Nanobody design against a PucR helix-turn-helix protein

The target is a PucR C-terminal helix-turn-helix domain-containing protein from Mycobacteriales, possibly just one domain of it.

Target sequence: MLDTLGPLASDTANDARLRETLRVFLQAGSSYTAAAEKLLLHPNSVRYRVNRAIERRARPIGEDRLEVELALLACKHFQQAVLQAG

Starting nanobody, numbered sequentially along the chain: QVQLVESGGGLVQAGGTLKLSCAASGSEVNILLMAWYRQAPGKQRELVASITIDDSTDYADSVKGRFTISKDNAENTLYLRMNSLKPEDTAVYYCKAYLAPKRKLVSYWGQGTQVTVSS

The predicted pose of the binder on its target:
């Protein structure tokens, strides 16, 4: 988890928001418009948060897309068991 | 450590139906995603269907509308209902589970179950 997401796995409200936005974005086939509809946000807000999430992770999402998606899902469902302190 | 045991394979005529099962057992079973893969002779193993802890499903295009993945959380069992089977569905079907014990992503494979579809 921590290696996959880096600082994005932090147990803070801001990182939780970034993780959820990135998770929905990837699940929606990397579509800002589709993710925005699901999150009830403007597409520009989704774009900003996705960019921030990628920056927070400190590397692009490439061949490790499945690992990233699973790590985000683990953070959502197991929280304290997988998140790092603040 | 998780062990996966598949069952329900067999010989069926084209147009038929089979239901595969995959029972997961072990001391830690916080499973994030379970999937069915298949491998036909001389081919690479390919994803058939997957289901997440959130019940989100995904299917290979070749099986959409014919196969249904499901799970029983109380029994830690994954299912694949296969309808309208075709000879090209002939393969060994493998169960795979992804988990996150101790903040690391790991996965486990089952041993596989043979499905043979005859004309």
């Amino acid at each position: 988890m921590l290696d996959t997401l880096g600082p994005l796995a932090s147990d803070t409200a801001n990182d939780a928001r970034l993780r959820e936005t990135l998770r929905v974005f990837l699940q929606a086939g990397s579509s800002y418009t589709a993710a925005a509809e699901k999150l009830l946000l403007h597409p520009n807000s989704v774009r900003y948060r996705v960019n921030r999430a990628i920056e927070r992770r400190a590397r692009p999402i490439g061949e490790d897309r499945l690992e990233v998606e699973l790590a985000l899902l683990a953070c959502k469902h197991f929280q304290q068991a997988v998140l790092q302190a603040g | 450590q998780v062990q996966l045991v598949e069952s329900g394979g067999g010989l069926v005529q084209a147009g038929g139906t089979l239901k595969l099962s995959c029972a997961a057992s072990g001391s830690e079973v916080n499973i994030l995603l379970m999937a069915w893969y298949r491998q036909a002779p001389g081919k690479q193993r390919e994803l058939v269907a997957s289901i997440t802890i959130d019940d989100s499903t995904d299917y290979a295009d070749s099986v959409k509308g014919r196969f249904t993945i499901s799970k029983d959380n109380a029994e830690n069992t994954l299912y694949l209902r296969m309808n309208s089977l075709k000879p090209e569905d002939t393969a060994v079907y493998y169960c795979k589970a992804y988990l996150a014990p101790k903040r690391k992503l790991v996965s486990y494979w089952g041993q596989g179950t043979q499905v043979t579809v005859s004309s």

All structures and binding effects here are computational predictions, and none has been measured.

The first variant, p.Leu33Ile + p.Ala100Ser, is predicted to be deleterious. In the parent, here the starting nanobody, CDR1 Leu33 rests against target Leu70, while CDR3 Ala100 only grazes the target. The mutations move a branch point toward the backbone and add a hydroxyl near nonpolar surface. Either could disturb the fit, but the variant cannot be placed reliably.

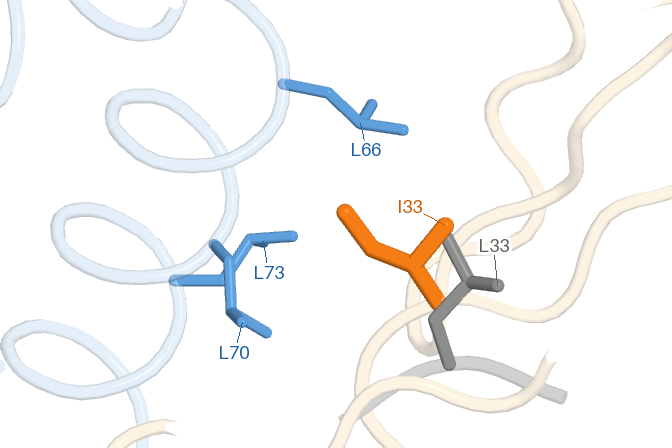
Binder p.Leu33Ile near target Leu66, Leu70 and Leu73, with the old side chain gray, the new one orange and target residues blue. Dashes in these pictures mark polar contacts in a single prediction; the text follows the consensus of the predictions, so the two can differ.

With p.Leu32Ser + p.Leu105Phe, the nanobody is much less likely to bind, by the model, and its position becomes uncertain. CDR1 Leu32 normally nestles among target Leu70, Leu73, Ala74 and Phe78, a greasy patch that serine would cover poorly. CDR3 Leu105 meets target Met1, Glu67 and Leu70, where a rigid ring may also be awkward.

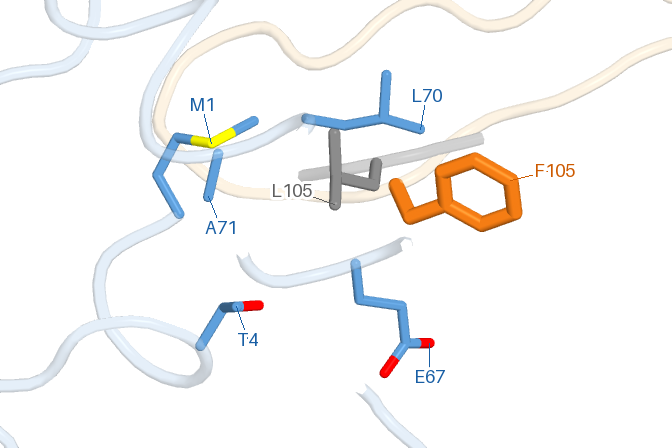
Binder p.Leu105Phe, overlaid on the parent's pose, near target Met1, Glu67 and Leu70.

The combination p.Asn30Ile + p.Ala100Gly + p.Arg103Tyr is predicted to be deleterious. CDR1 Ile30 keeps asparagine's contact with target Phe78, which Gly100 just brushes and binder Ile53 loses. The largest change is in CDR3, where Arg103 hydrogen-bonds to the backbone of target Met1, Ala81 and Leu83 and leans on Val82. Tyrosine retains none of this, a plausible source of the setback.

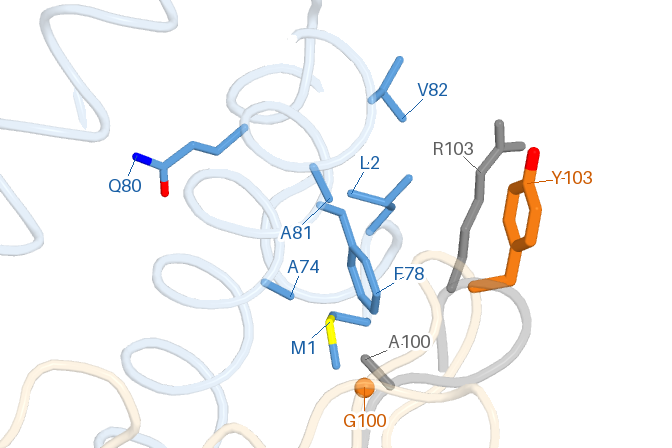
Binder p.Arg103Tyr and p.Ala100Gly near target Met1, Phe78, Ala81 and Val82.

The variant p.Asn30Ile + p.Ile53Ser is less likely to bind, by the model. CDR2 Ile53 spans target Leu73, His77 and Phe78, whereas serine reaches only His77, adding a hydrogen bond there. Binder Ile30 gains His77, but Leu32 loses Phe78. The new contacts apparently do not repay the lost hydrophobic coverage.

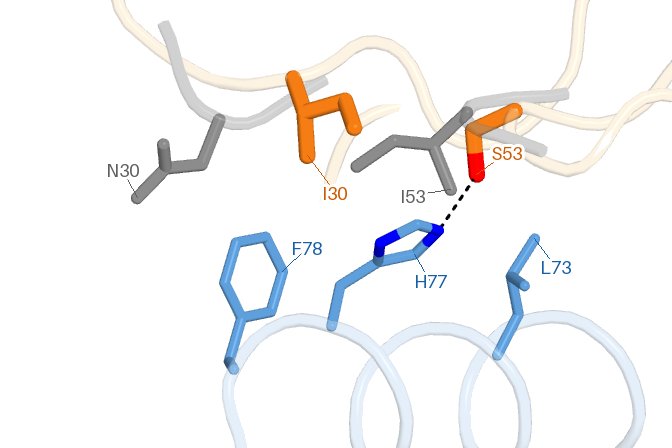
Binder p.Ile53Ser and p.Asn30Ile beside target Leu73, His77 and Phe78.

Next, p.Lys102Asn + p.Leu105Ile is predicted to be beneficial, and it becomes the parent. CDR3 residue 102 has no lasting target contact in either form. Ile105 keeps leucine's hydrophobic partners, target Met1 and Leu70, and lets go of Glu67. These contacts do not explain the gain, and neither mutation can be credited alone.

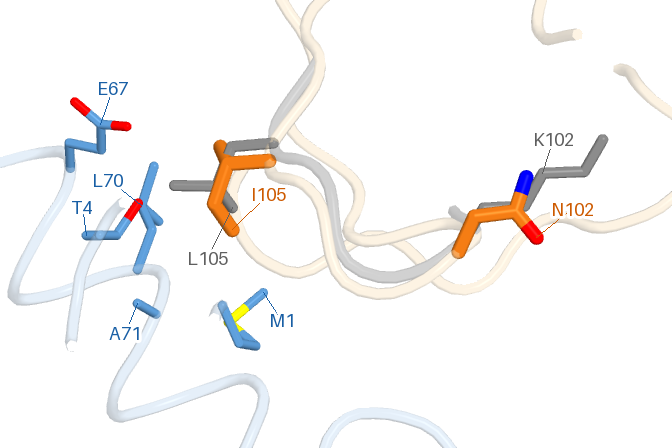
Binder p.Leu105Ile and p.Lys102Asn, with target Met1, Glu67, Leu70 and Ala71.

For p.Ile31Ser + p.Ala100Phe + p.Lys104Arg, the prediction is strongly deleterious. No reliable binding arrangement emerges. In the parent, CDR1 Ile31 is clear of the target, Ala100 touches target Phe78, and CDR3 Lys104 skims target Met1 and Asp3. Those few contacts do not account for so large a loss.

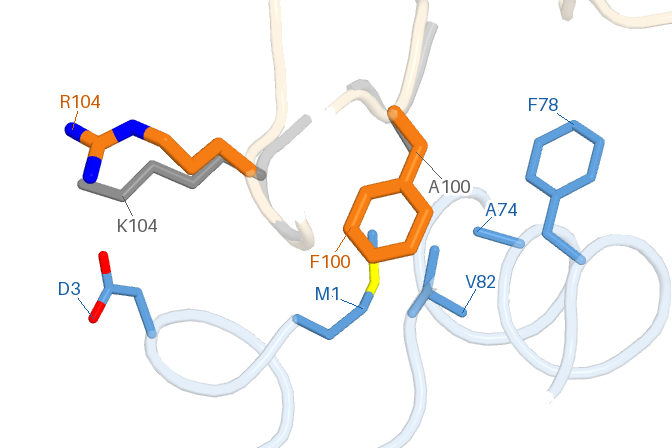
Binder p.Ala100Phe and p.Lys104Arg, overlaid on the parent's pose, near target Met1, Asp3 and Phe78.

The CDR2 pair p.Thr52Asn + p.Ser56Val is more likely to bind, by the model, and is carried forward as the parent. Asn52 preserves threonine's contact with target Leu73. Ser56 scarcely reaches target Gln27, but valine settles against it. Valine's extra carbon surface may be what helps, although the two mutations arrive together.

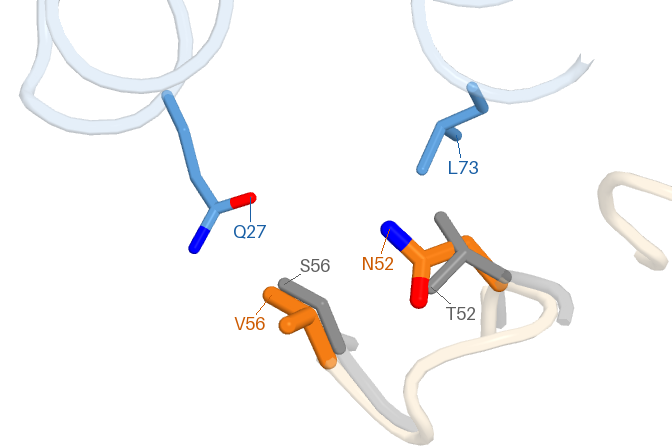
Binder p.Thr52Asn and p.Ser56Val beside target Gln27 and Leu73.

The variant p.Asn52Ser + p.Thr57Ile + p.Ile105Val is predicted to be deleterious. Ser52 nearly loses target Leu73, and Val105 gives up target Met1 while keeping Leu70 and picking up Ala71. CDR2 residue 57 stays off the interface. Shortening two contacting side chains probably loosens the fit.

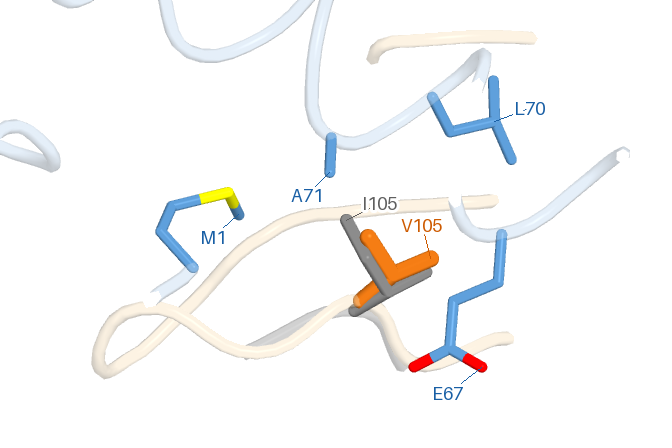
Binder p.Ile105Val among target Met1, Glu67, Leu70 and Ala71.

The predicted effect of p.Val29Ala + p.Ile31Thr + p.Lys104Arg is neutral, so the parent stays. CDR1 residues 29 and 31 make no persistent target contact before or after. Arginine at 104 keeps the positive charge and gives up only a glancing touch on target Met1.

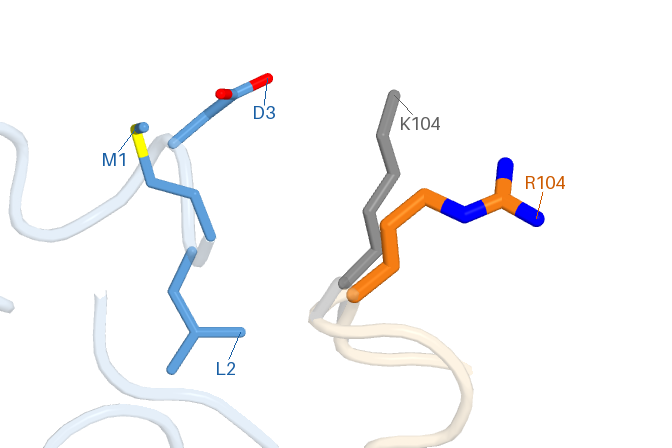
Binder p.Lys104Arg near target Met1, Leu2 and Asp3.

The pair p.Ile31Ala + p.Asp58Asn is predicted to be neutral. Neither CDR1 residue 31 nor CDR2 residue 58 engages the target in either form, which may be why trimming one side chain and removing the other's charge matters so little.

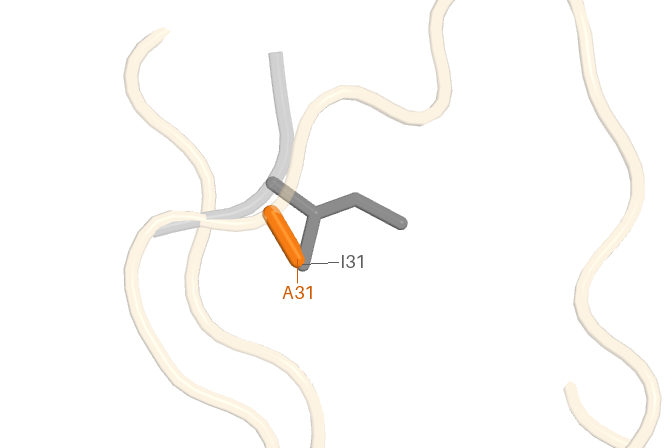
Binder p.Ile31Ala, with no target residue close enough to draw.

With p.Asp54Arg + p.Ile105Met, binding is far less likely, by the model, and no dependable complex forms. The parent's CDR2 Asp54 makes a salt bridge with target Lys76 and a hydrogen bond with His77. Arginine would bring positive charge toward that lysine. Flexible methionine may also fit target Met1 and Leu70 less snugly than Ile105 does.

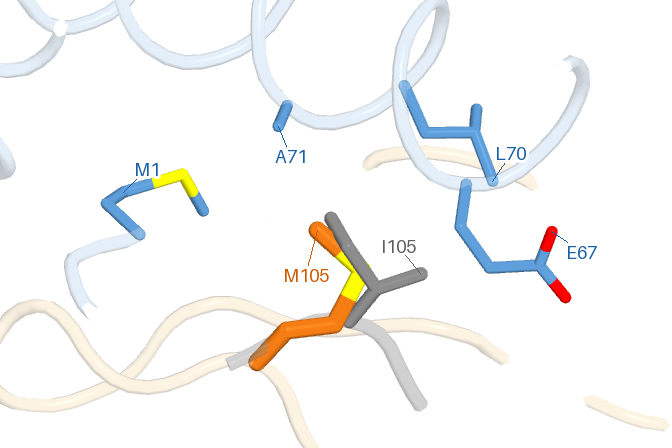
Binder p.Ile105Met near target Met1, Glu67, Leu70 and Ala71.

The variant p.Leu32Gly + p.Asp54Val is predicted to be strongly deleterious. Its placement is uncertain, but the chemistry suggests two losses. Glycine has no side chain to cover the patch around target Leu73 and Phe78, and valine's side chain can neither pair with target Lys76 nor hydrogen-bond to His77.

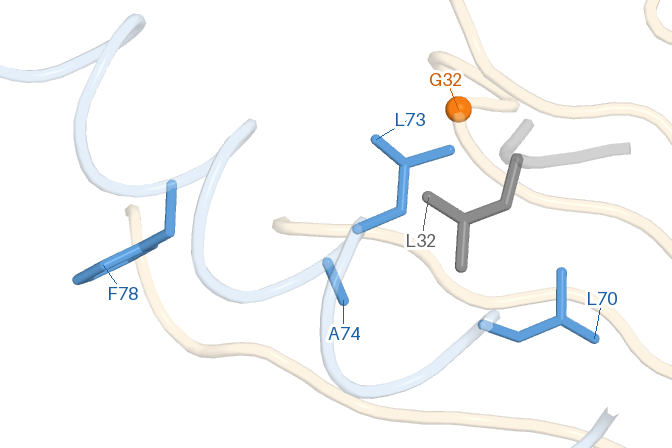
Binder p.Leu32Gly with target Leu70, Leu73, Ala74 and Phe78.

Introducing p.Val56Pro + p.Arg103Lys makes the nanobody less likely to bind, by the model. Pro56 still meets target Gln27. Lys103 keeps the hydrogen bonds to target Met1 and Leu83, but loses the one to the Ala81 backbone and the packing against Met1. Lysine may be a poorer match than arginine's broad guanidinium group, or proline may strain CDR2.

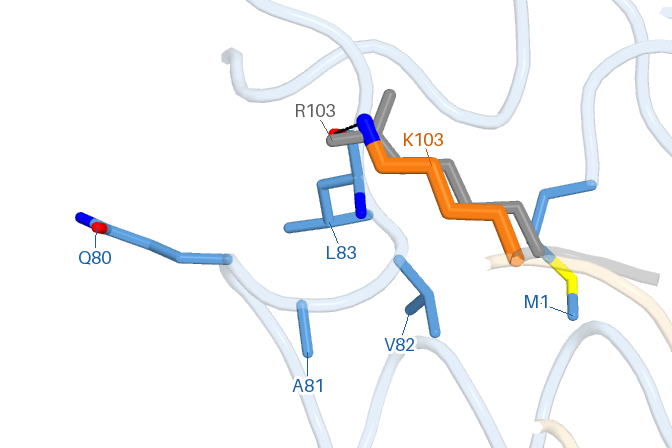
Binder p.Arg103Lys beside target Met1, Ala81, Val82 and Leu83.

The triple p.Leu32Gln + p.Asp54Lys + p.Arg103Lys is predicted to be highly deleterious, leaving no trustworthy pose. It puts a polar amide at the hydrophobic patch, reverses the charge facing target Lys76, and changes the residue that grips the target's backbone. Lys103 was compatible with a defined complex in the previous variant, so suspicion falls mainly on the other two mutations.

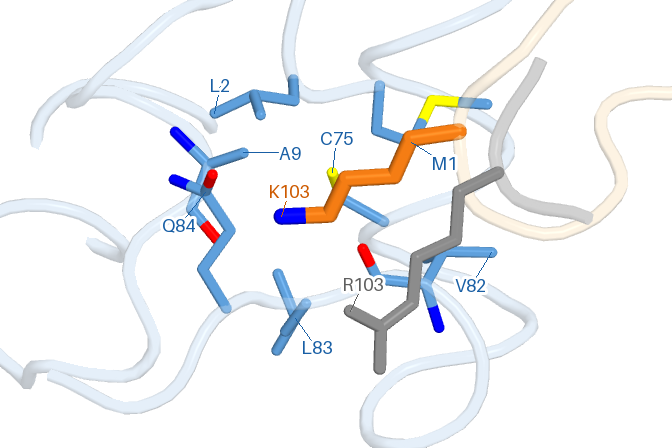
Binder p.Arg103Lys, overlaid on the parent's pose, near target Met1, Val82 and Leu83.

In CDR3, p.Ala100Phe + p.Pro101Glu + p.Lys104Arg is predicted to be neutral. Phe100 fills out alanine's faint contacts, reaching target Met1, Ala74, Phe78, Ala81 and Val82, while binder Arg103 loses Val82. Glu101 stays clear, and Arg104 grazes target Met1. More contact thus brings no net gain. Phe100 and Arg104 also appeared in the strongly deleterious Ser31 variant, so their effect seems to depend on the surrounding sequence.

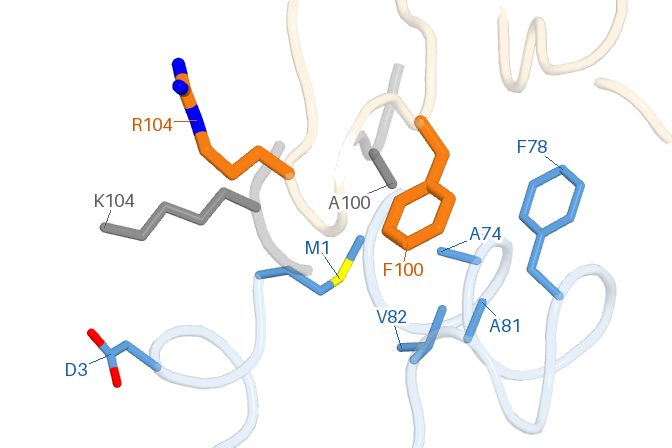
Binder p.Ala100Phe and p.Lys104Arg near target Met1, Ala74, Phe78 and Val82.

The variant p.Leu32Glu + p.Asp54Ser is much less likely to bind, by the model, and cannot be positioned with confidence. Glutamate would bury a charge against the target's nonpolar patch, while serine forfeits the salt bridge to target Lys76. Both are plausible costs, and their shares cannot be separated.

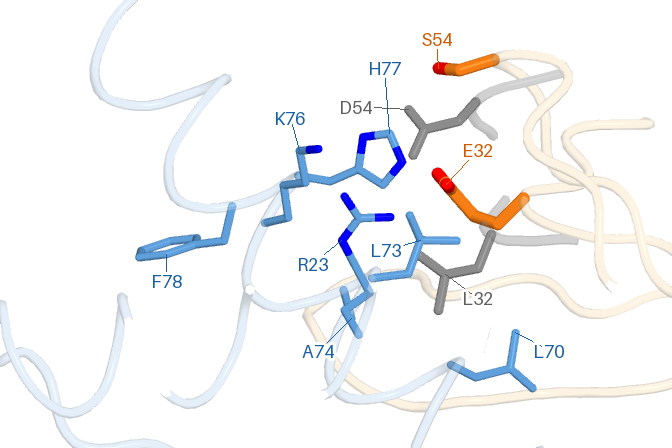
Binder p.Leu32Glu and p.Asp54Ser near target Leu73, Lys76, His77 and Phe78.

The combination p.Met34Leu + p.Pro101Glu + p.Lys104Arg is predicted to be beneficial and becomes the parent. CDR1 residue 34 and CDR3 residue 101 remain off the target, and Arg104, like lysine, only brushes target Met1. Elsewhere, binder Ala100 gains target Phe78 and Ile105 gains target Ala71. This suggests an indirect effect on how the loops sit, with no single mutation isolated as the cause.

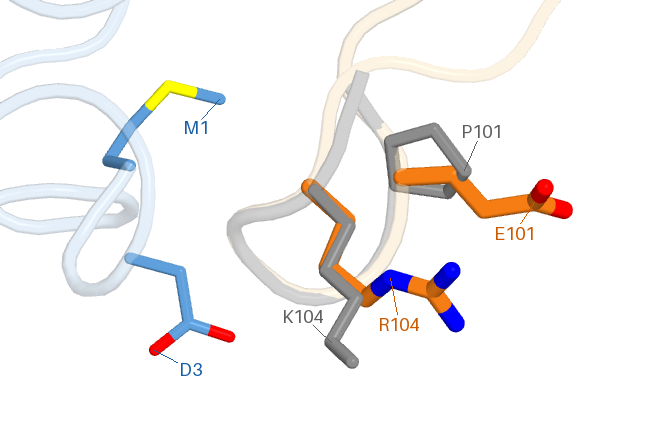
Binder p.Lys104Arg and p.Pro101Glu, with target Met1 and Asp3.

The CDR3 pair p.Leu99Val + p.Ala100Leu is predicted to be neutral. Residue 99 has no stable target contact either way. Leu100 adds target Ala74 and Val82 to alanine's contact with Phe78, while binder Ile105 loses target Glu67. As with phenylalanine, the extra bulk fits here without an evident reward.

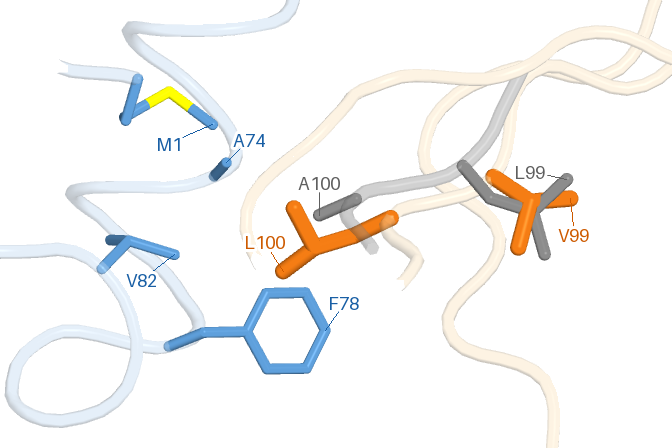
Binder p.Ala100Leu and p.Leu99Val near target Ala74, Phe78 and Val82.

For p.Leu32Phe + p.Leu33Tyr, the prediction is strongly deleterious. Phe32 keeps all of leucine's partners, and Tyr33 adds target Leu66 to Leu70. However, binder Tyr98 loses target Leu66, and Ile105 loses target Glu67. The two rings may crowd CDR3, though the contacts only partly explain so large a drop.

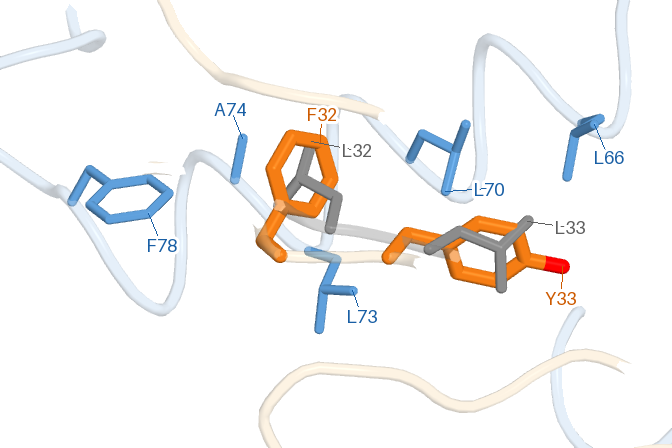
Binder p.Leu32Phe and p.Leu33Tyr against target Leu66, Leu70, Leu73 and Phe78.

The best design overall is the last parent, carrying p.Met34Leu + p.Thr52Asn + p.Ser56Val + p.Pro101Glu + p.Lys102Asn + p.Lys104Arg + p.Leu105Ile. By the model, it is far more likely to bind than the starting nanobody, and its interface is predicted with confidence.

Final sequence: QVQLVESGGGLVQAGGTLKLSCAASGSEVNILLLAWYRQAPGKQRELVASINIDDVTDYADSVKGRFTISKDNAENTLYLRMNSLKPEDTAVYYCKAYLAENRRIVSYWGQGTQVTVSS

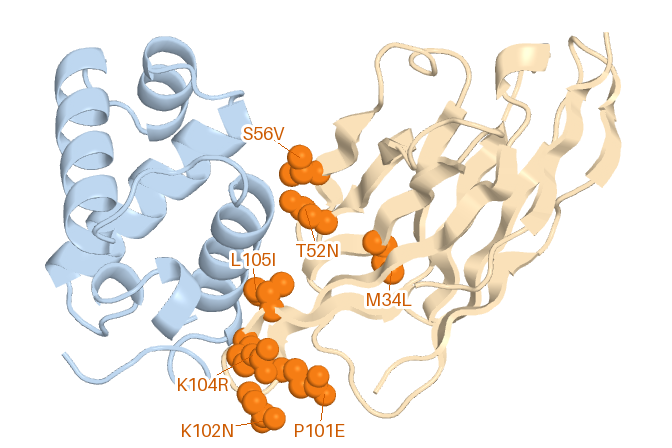
The final complex, with the target pale blue, the binder pale orange and side chains that differ from the start as orange spheres.

Against this target, the predictions favor medium-sized aliphatic side chains over the helical surface formed by Leu66, Leu70, Leu73, Ala74 and Phe78. Binder Leu32 sits at its center, supported by Leu33, Ile53, Tyr98 and Ile105. Around it, they favor binder Asp54 facing target Lys76 and His77, and Arg103 hydrogen-bonding to the backbone of target Met1 and Leu83. Binder Asn52 and Val56 together suit target Leu73 and Gln27, while alanine suffices at binder position 100.

The predictions disfavor variants that shrink Leu32 or make it polar, place aromatic rings at both 32 and 33, remove or reverse the charge of Asp54, or replace Arg103. Because mutations always came in groups, these are patterns rather than isolated effects. Positions with little or no target contact often tolerate change, yet they appear in both gains and losses and still need checking in each new parent.